Side-chain swaps in a minibinder against universal stress protein UspA

The target was universal stress protein UspA from Halobacteriales.

Target sequence: MDIETVLVPVDGSPQSAQAVRVAAAVAERYGATVHALYVLERDRAEDAEQMMVAASSIVGDVPLCHSSAYGFTTATLSQHPGSTVLDASEDASADFIVVPRERPSDLLGKAAGYVLQYAQQPVLSV

Starting binder sequence: SERTLLFEDEDGTKVYVERLEDVPNVDLIIFEDEDGNEDPPYYAKYPPEDNRRFVAIVYEVLKEQQ

All structures and binding changes described here were computed predictions, and none was measured.

The first mutant, D22H/V23M/L62Y, was predicted to bind better and became the best design so far. In a binder loop, V23 had only grazed target L116 and Q117, whereas the longer methionine lay against both and reached target G113. Binder position 22 had no lasting contact before or after, and Y62 in the helix gave up the leucine's faint contact with target V126. M23 was the most visible gain, but the credit could not be divided among the swaps, all of which were carried forward.

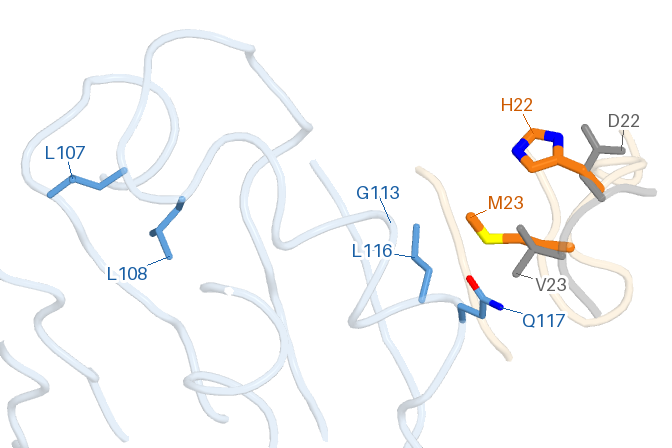
V23M and D22H with target G113, L116 and Q117, showing old side chains in gray, new ones in orange and target residues in blue. The close-ups each come from a single predicted structure, whose polar contacts are dashed; a bond that most other predictions lack is treated as absent in the text.

Against K45I/P47L/Q65V, the best design so far was predicted to remain by far the better binder. The mutant could not be placed reliably on the target. K45, in the binder's fourth strand, had hydrogen-bonded to the backbone of target L116, Q117 and A119, which an isoleucine side chain cannot do. Binder P47 had rested on target M1 and P122, and Q65 had brushed a target helix, so several losses may have contributed.

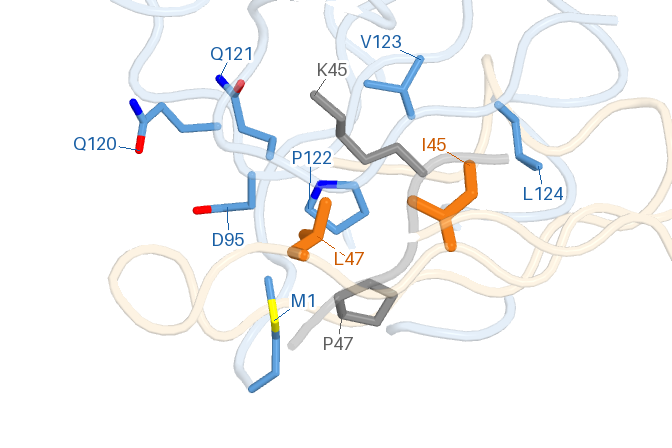
K45I and P47L laid onto the earlier design's pose, with target M1, P122 and V123.

With I30L/Y43L/Q65E, the target was expected to be held much more weakly. Binder position 30 stayed out of contact, L43 kept the tyrosine's contact with target L116 and its backbone hydrogen bond to target S125, and E65 only skimmed target Q18 and R21. Elsewhere, binder P47 left target M1 and P122. This loosening could not be traced to any one swap.

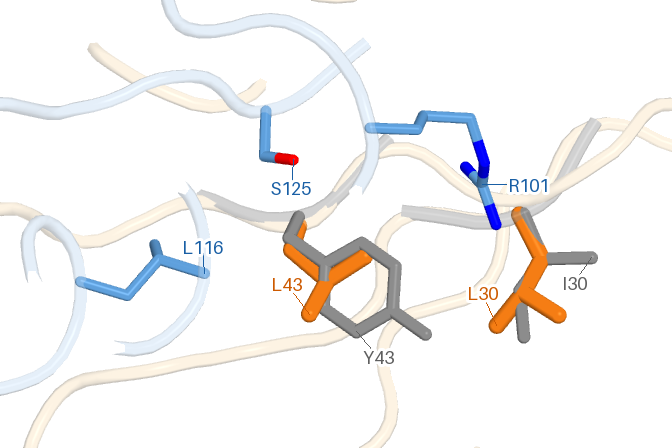
Y43L and I30L with target R101, L116 and S125.

Introduced alone, Y43K impaired predicted binding. The lysine preserved the fourth strand's backbone pairing with target S125 and still touched target L116, but binder P41 lost a hydrogen bond to target R101. A broad aromatic ring may support this strand better than a flexible, charged chain.

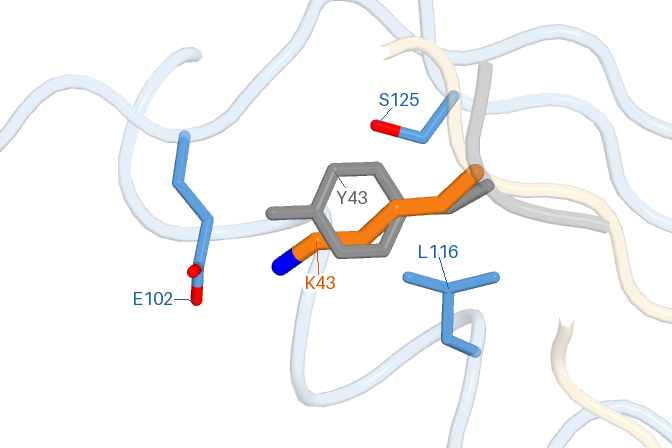
Y43K with target E102, L116 and S125.

For the Y43L/K45Q/P47E mutant, the computed strength of binding shrank sharply, and no dependable arrangement of the complex emerged. The swaps removed the ring beside target L116, the charged group that bonded to the target backbone, and the proline against target M1 and P122. Together they probably disturbed too much of this surface.

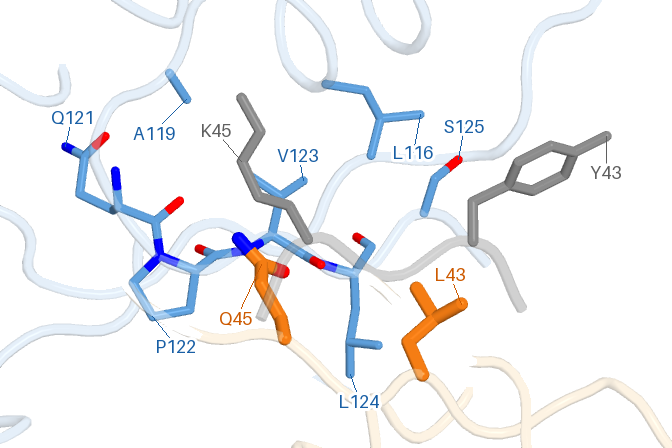
K45Q and Y43L laid onto the earlier design's pose, with target L116, A119, V123 and S125.

The H22D swap, which restored the starting residue, was predicted to hurt binding. Neither residue at this loop position made a persistent contact with the target. The reversal showed that histidine was favored in its own right, but direct contacts did not explain why.

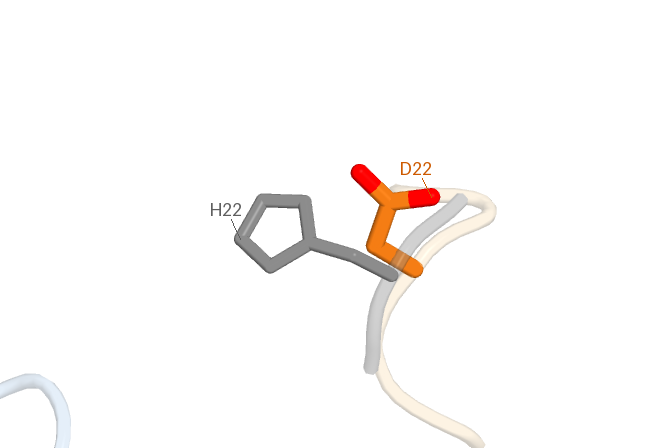
H22D, with no target residue close enough to be drawn.

Compared with M23E/Y43D/R52K, the best design so far was much the better predicted binder. E23 abandoned the methionine's contacts with target G113, L116 and Q117. D43 retained those with target L116 and S125, and binder position 52 stayed out of contact. Carboxylates may be poorly suited to the nonpolar surface around target L116, although neither was tested alone.

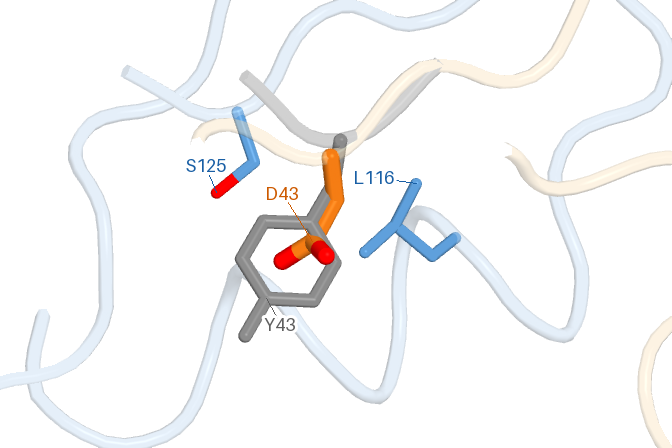
Y43D with target L116 and S125.

Had Q65Y been adopted, the target would have been held more weakly, according to the prediction. At the end of the binder helix, glutamine had only brushed the target. Tyrosine settled against target R21 and A25 and hydrogen-bonded to the R21 backbone, but binder V61 lost target V26. The ring may have gained its contacts at the expense of the helix's fit.

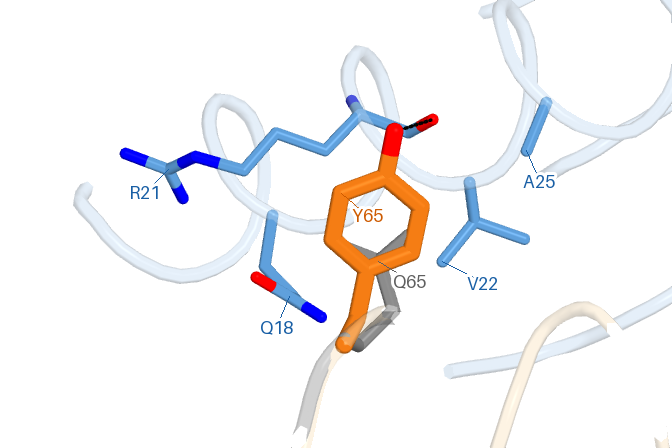
Q65Y with target Q18, R21, V22 and A25.

When introduced into the binder, N25G improved predicted binding, and this mutant became the best design so far. Neither residue at this loop position touched the target consistently, though binder Q65 regained a contact with target V22 that the first mutant had lost. Glycine allows backbone angles that other residues disfavor and may have eased the loop between binder M23 and V26.

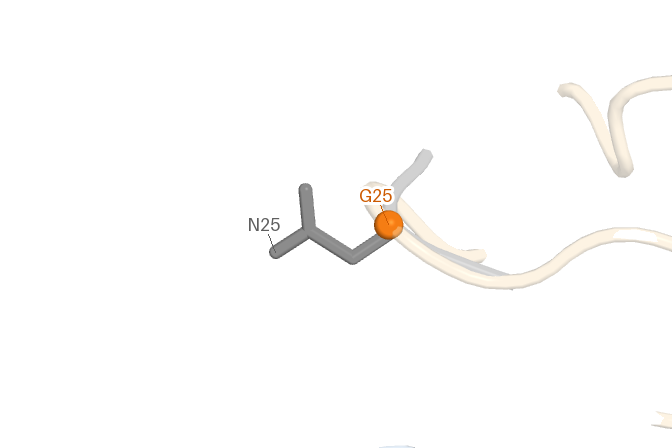
N25G, with no target residue near enough to appear.

For P40N/K45Q/R53M, modelled binding fell steeply. N40 still touched target R101 but lacked the backbone hydrogen bond made at the proline. Q45 bonded to the backbone of target A119 and Q121 but no longer to L116 and Q117, while M53, like the arginine, lay against target Y30. Binder V61 also lost target A25, V26 and R29, so the cost may have been spread over loop, strand and helix.

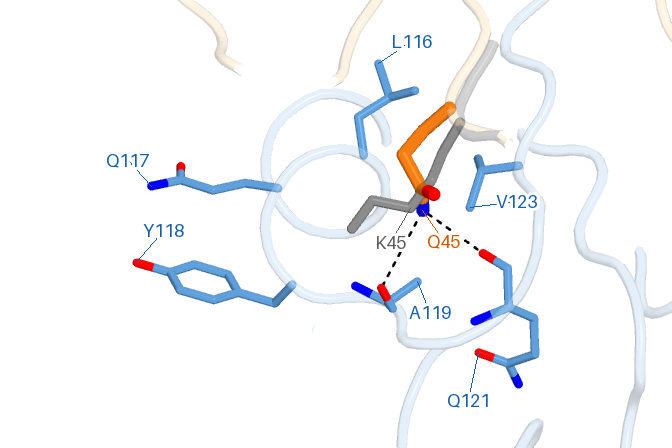
K45Q with target L116, Q117, A119, Q121 and V123.

The M23R/V26I/F54Y swaps were predicted to hurt binding badly, leaving the binder's placement uncertain. Binder M23 and V26 had both leaned on target L116, and F54 in the helix had rested on target F96 and L124. Adding charge, bulk and a hydroxyl at these nonpolar contacts may have spoiled their fit, but no single cause could be identified.

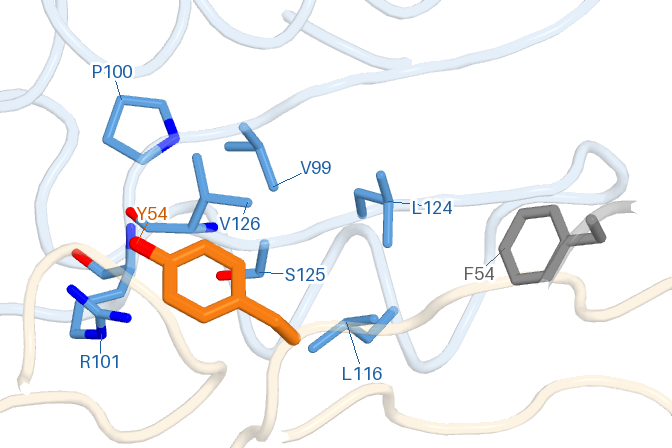
F54Y laid onto the earlier design's pose, with target R101, L116, L124 and V126.

The R53I mutant was expected to fall far short of the best design so far. Arginine in the binder helix had lain against target Y30, whereas isoleucine only grazed target R29 and Y30, and binder E64 lost its salt bridge to R29. The shorter, branched side chain probably lacked the reach to steady this part of the interface.

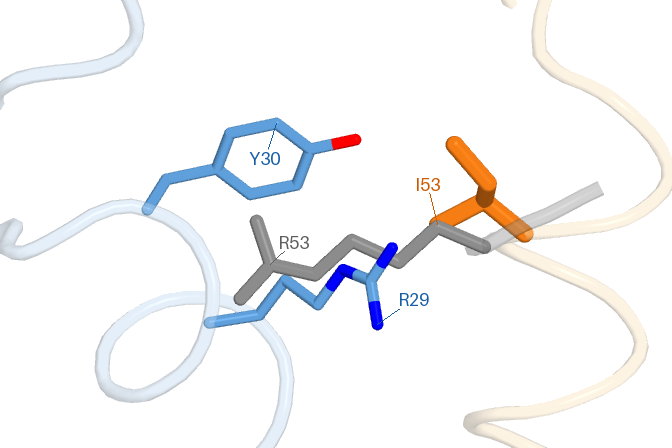
R53I with target R29 and Y30, the old binder laid onto the new pose.

With E64L, the predicted hold on the target was much weaker. Glutamate, late in the binder helix, had formed a salt bridge with target R29 while sitting near the like charge of target E28. Leucine made only glancing contact with target A25, and binder E60 and V61 no longer lay against R29. The salt bridge appeared to be worth more than relief from the repulsion.

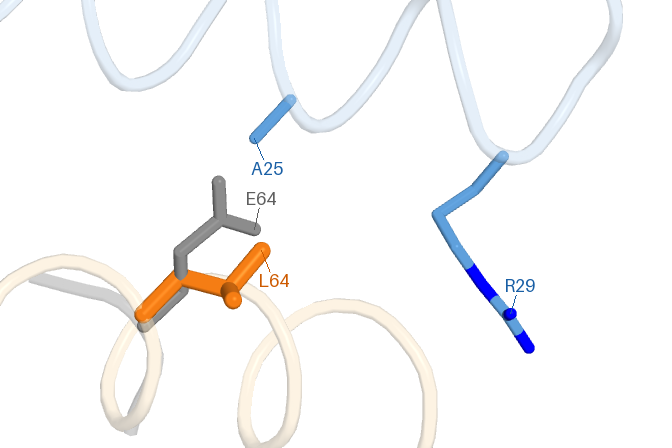
E64L with target A25 and R29.

Introducing K45R had no clear effect on computed binding, and the lysine was retained. Arginine kept the hydrogen bonds to the backbone of target L116 and Q117 and the strand pairing with target V123, though not the bond to target A119. Either long, positive side chain probably suits the backbone carbonyls exposed at the end of this target helix.

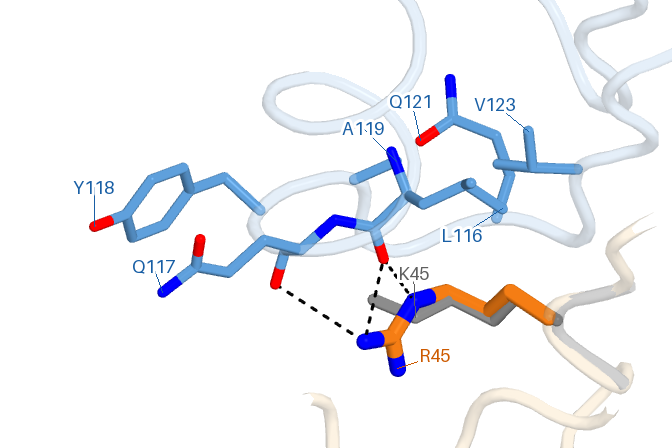
K45R with target L116, Q117, A119 and V123.

For V26I/P41Q/Y42L, predicted binding strength dropped greatly. I26 still met target L116 and L42 still met target V126, but Q41 lacked the backbone hydrogen bond to target R101. The binder shifted on the target, and its M23 and P40 lost packing against target L116 and R101, respectively. The rigid proline may have helped to position the strand, although the other swaps could also have been responsible.

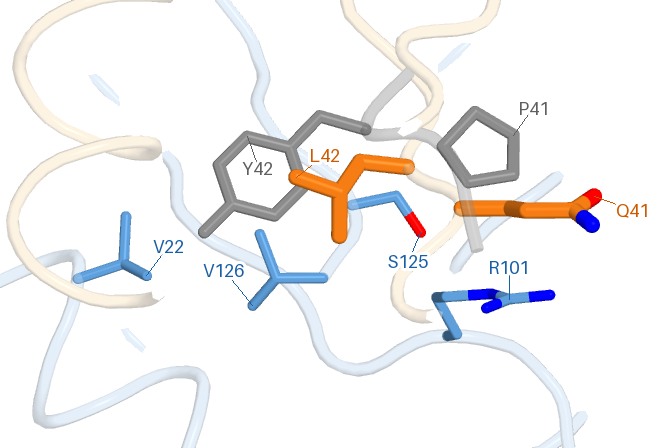
Y42L and P41Q with target V22, R101, S125 and V126.

The M23E/Y46F/E64F combination hurt modelled binding. In the loop after the fourth strand, F46 nestled against target F96 and P122, where tyrosine had only skimmed P122. However, E23 gave up target L116 and Q117, and F64 forfeited the salt bridge to target R29. The added nonpolar contact may have offset these losses only in part.

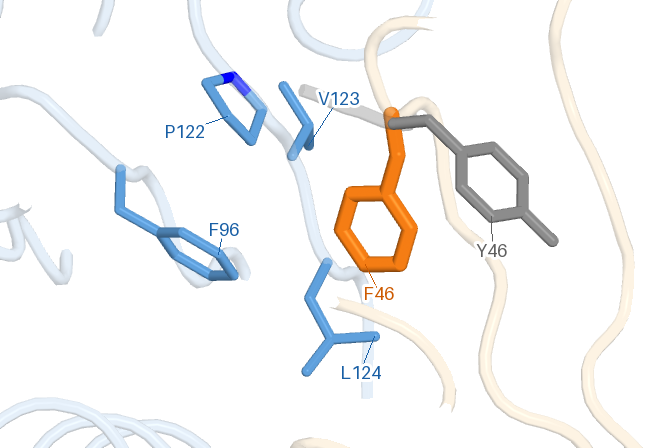
Y46F with target F96, P122, V123 and L124.

Next to Q65E, the best design so far remained a far better predicted binder. Glutamate exchanged the glutamine's contact with target V22 for a salt bridge with target R21, while binder R53 and I57 both lost target Y30. As with tyrosine at this position, engaging R21 may have drawn the helix out of its preferred seat.

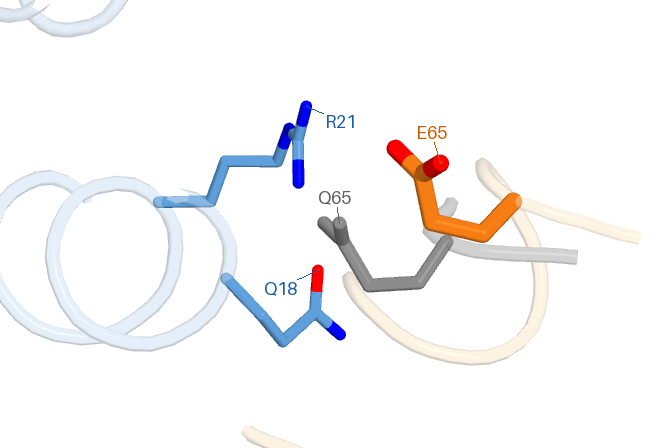
Q65E with target Q18 and R21, the old binder laid onto the new pose.

With A44L, the target was expected to be held less tightly. Alanine in the fourth strand had scarcely reached target V123 and L124. Leucine pressed against L124, but binder F54 lost that same residue, and binder K45 and P47 lost packing against target V123 and P122, respectively. The larger side chain seemed to displace its neighbors.

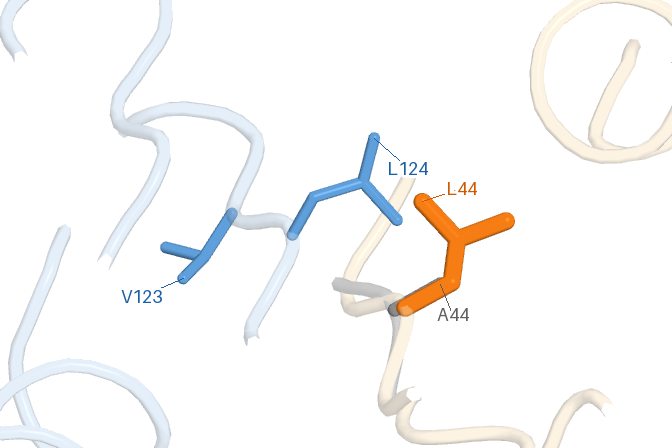
A44L with target V123 and L124.

On its own, Y43L impaired predicted binding. Leucine kept the backbone hydrogen bond to target S125 and lay against both target L116 and S125, yet binder K45, P47 and F54 lost the same contacts as with A44L. Taken with Y43K, this suggested that the tyrosine helped to seat the surrounding interface in a way that a nonaromatic side chain did not.

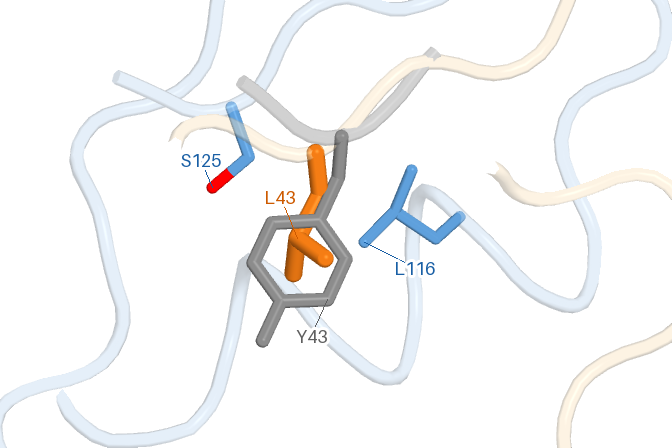
Y43L with target L116 and S125.

The best design overall carried D22H/V23M/N25G/L62Y. It was predicted to bind far better than the starting binder, and its interface was modelled with confidence.

Final binder sequence: SERTLLFEDEDGTKVYVERLEHMPGVDLIIFEDEDGNEDPPYYAKYPPEDNRRFVAIVYEVYKEQQ

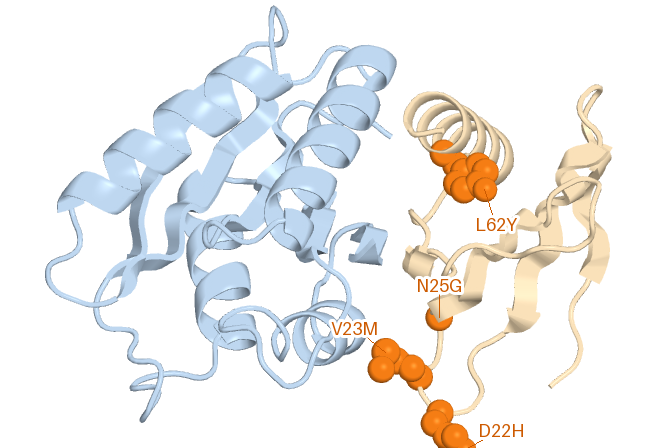
The final complex, with the target in pale blue, the binder in pale orange and the side chains that differ from the start as orange spheres.

The predictions favored a binder whose fourth strand paired with target V123 and S125, with tyrosine at position 43, a small residue at 44, and lysine or arginine at 45 to bond to the backbone around target L116. Nonpolar side chains surrounded this strand in the best design, with binder M23 and V26 on target L116, binder F54 on target F96 and L124, and binder P47 on target M1 and P122. Binder P40 and P41 met target R101. These supporting positions were changed only in combination, so their individual roles were less certain. Away from the target, histidine was preferred at binder position 22 and glycine at 25.

Along the binder helix, the predictions favored a long arginine at 53 against target Y30, glutamate at 64 to join binder E60 in pairing with target R29, and glutamine at 65 beside target V22, with binder I57 and V61 providing nonpolar packing. They argued against removing the ring at 43 or the charge at 64, against enlarging 44 and, from combined swaps only, against a neutral residue at 45 or a charged one at 23. A new contact at 44 or 65 did not improve predicted binding when existing packing was lost along with it.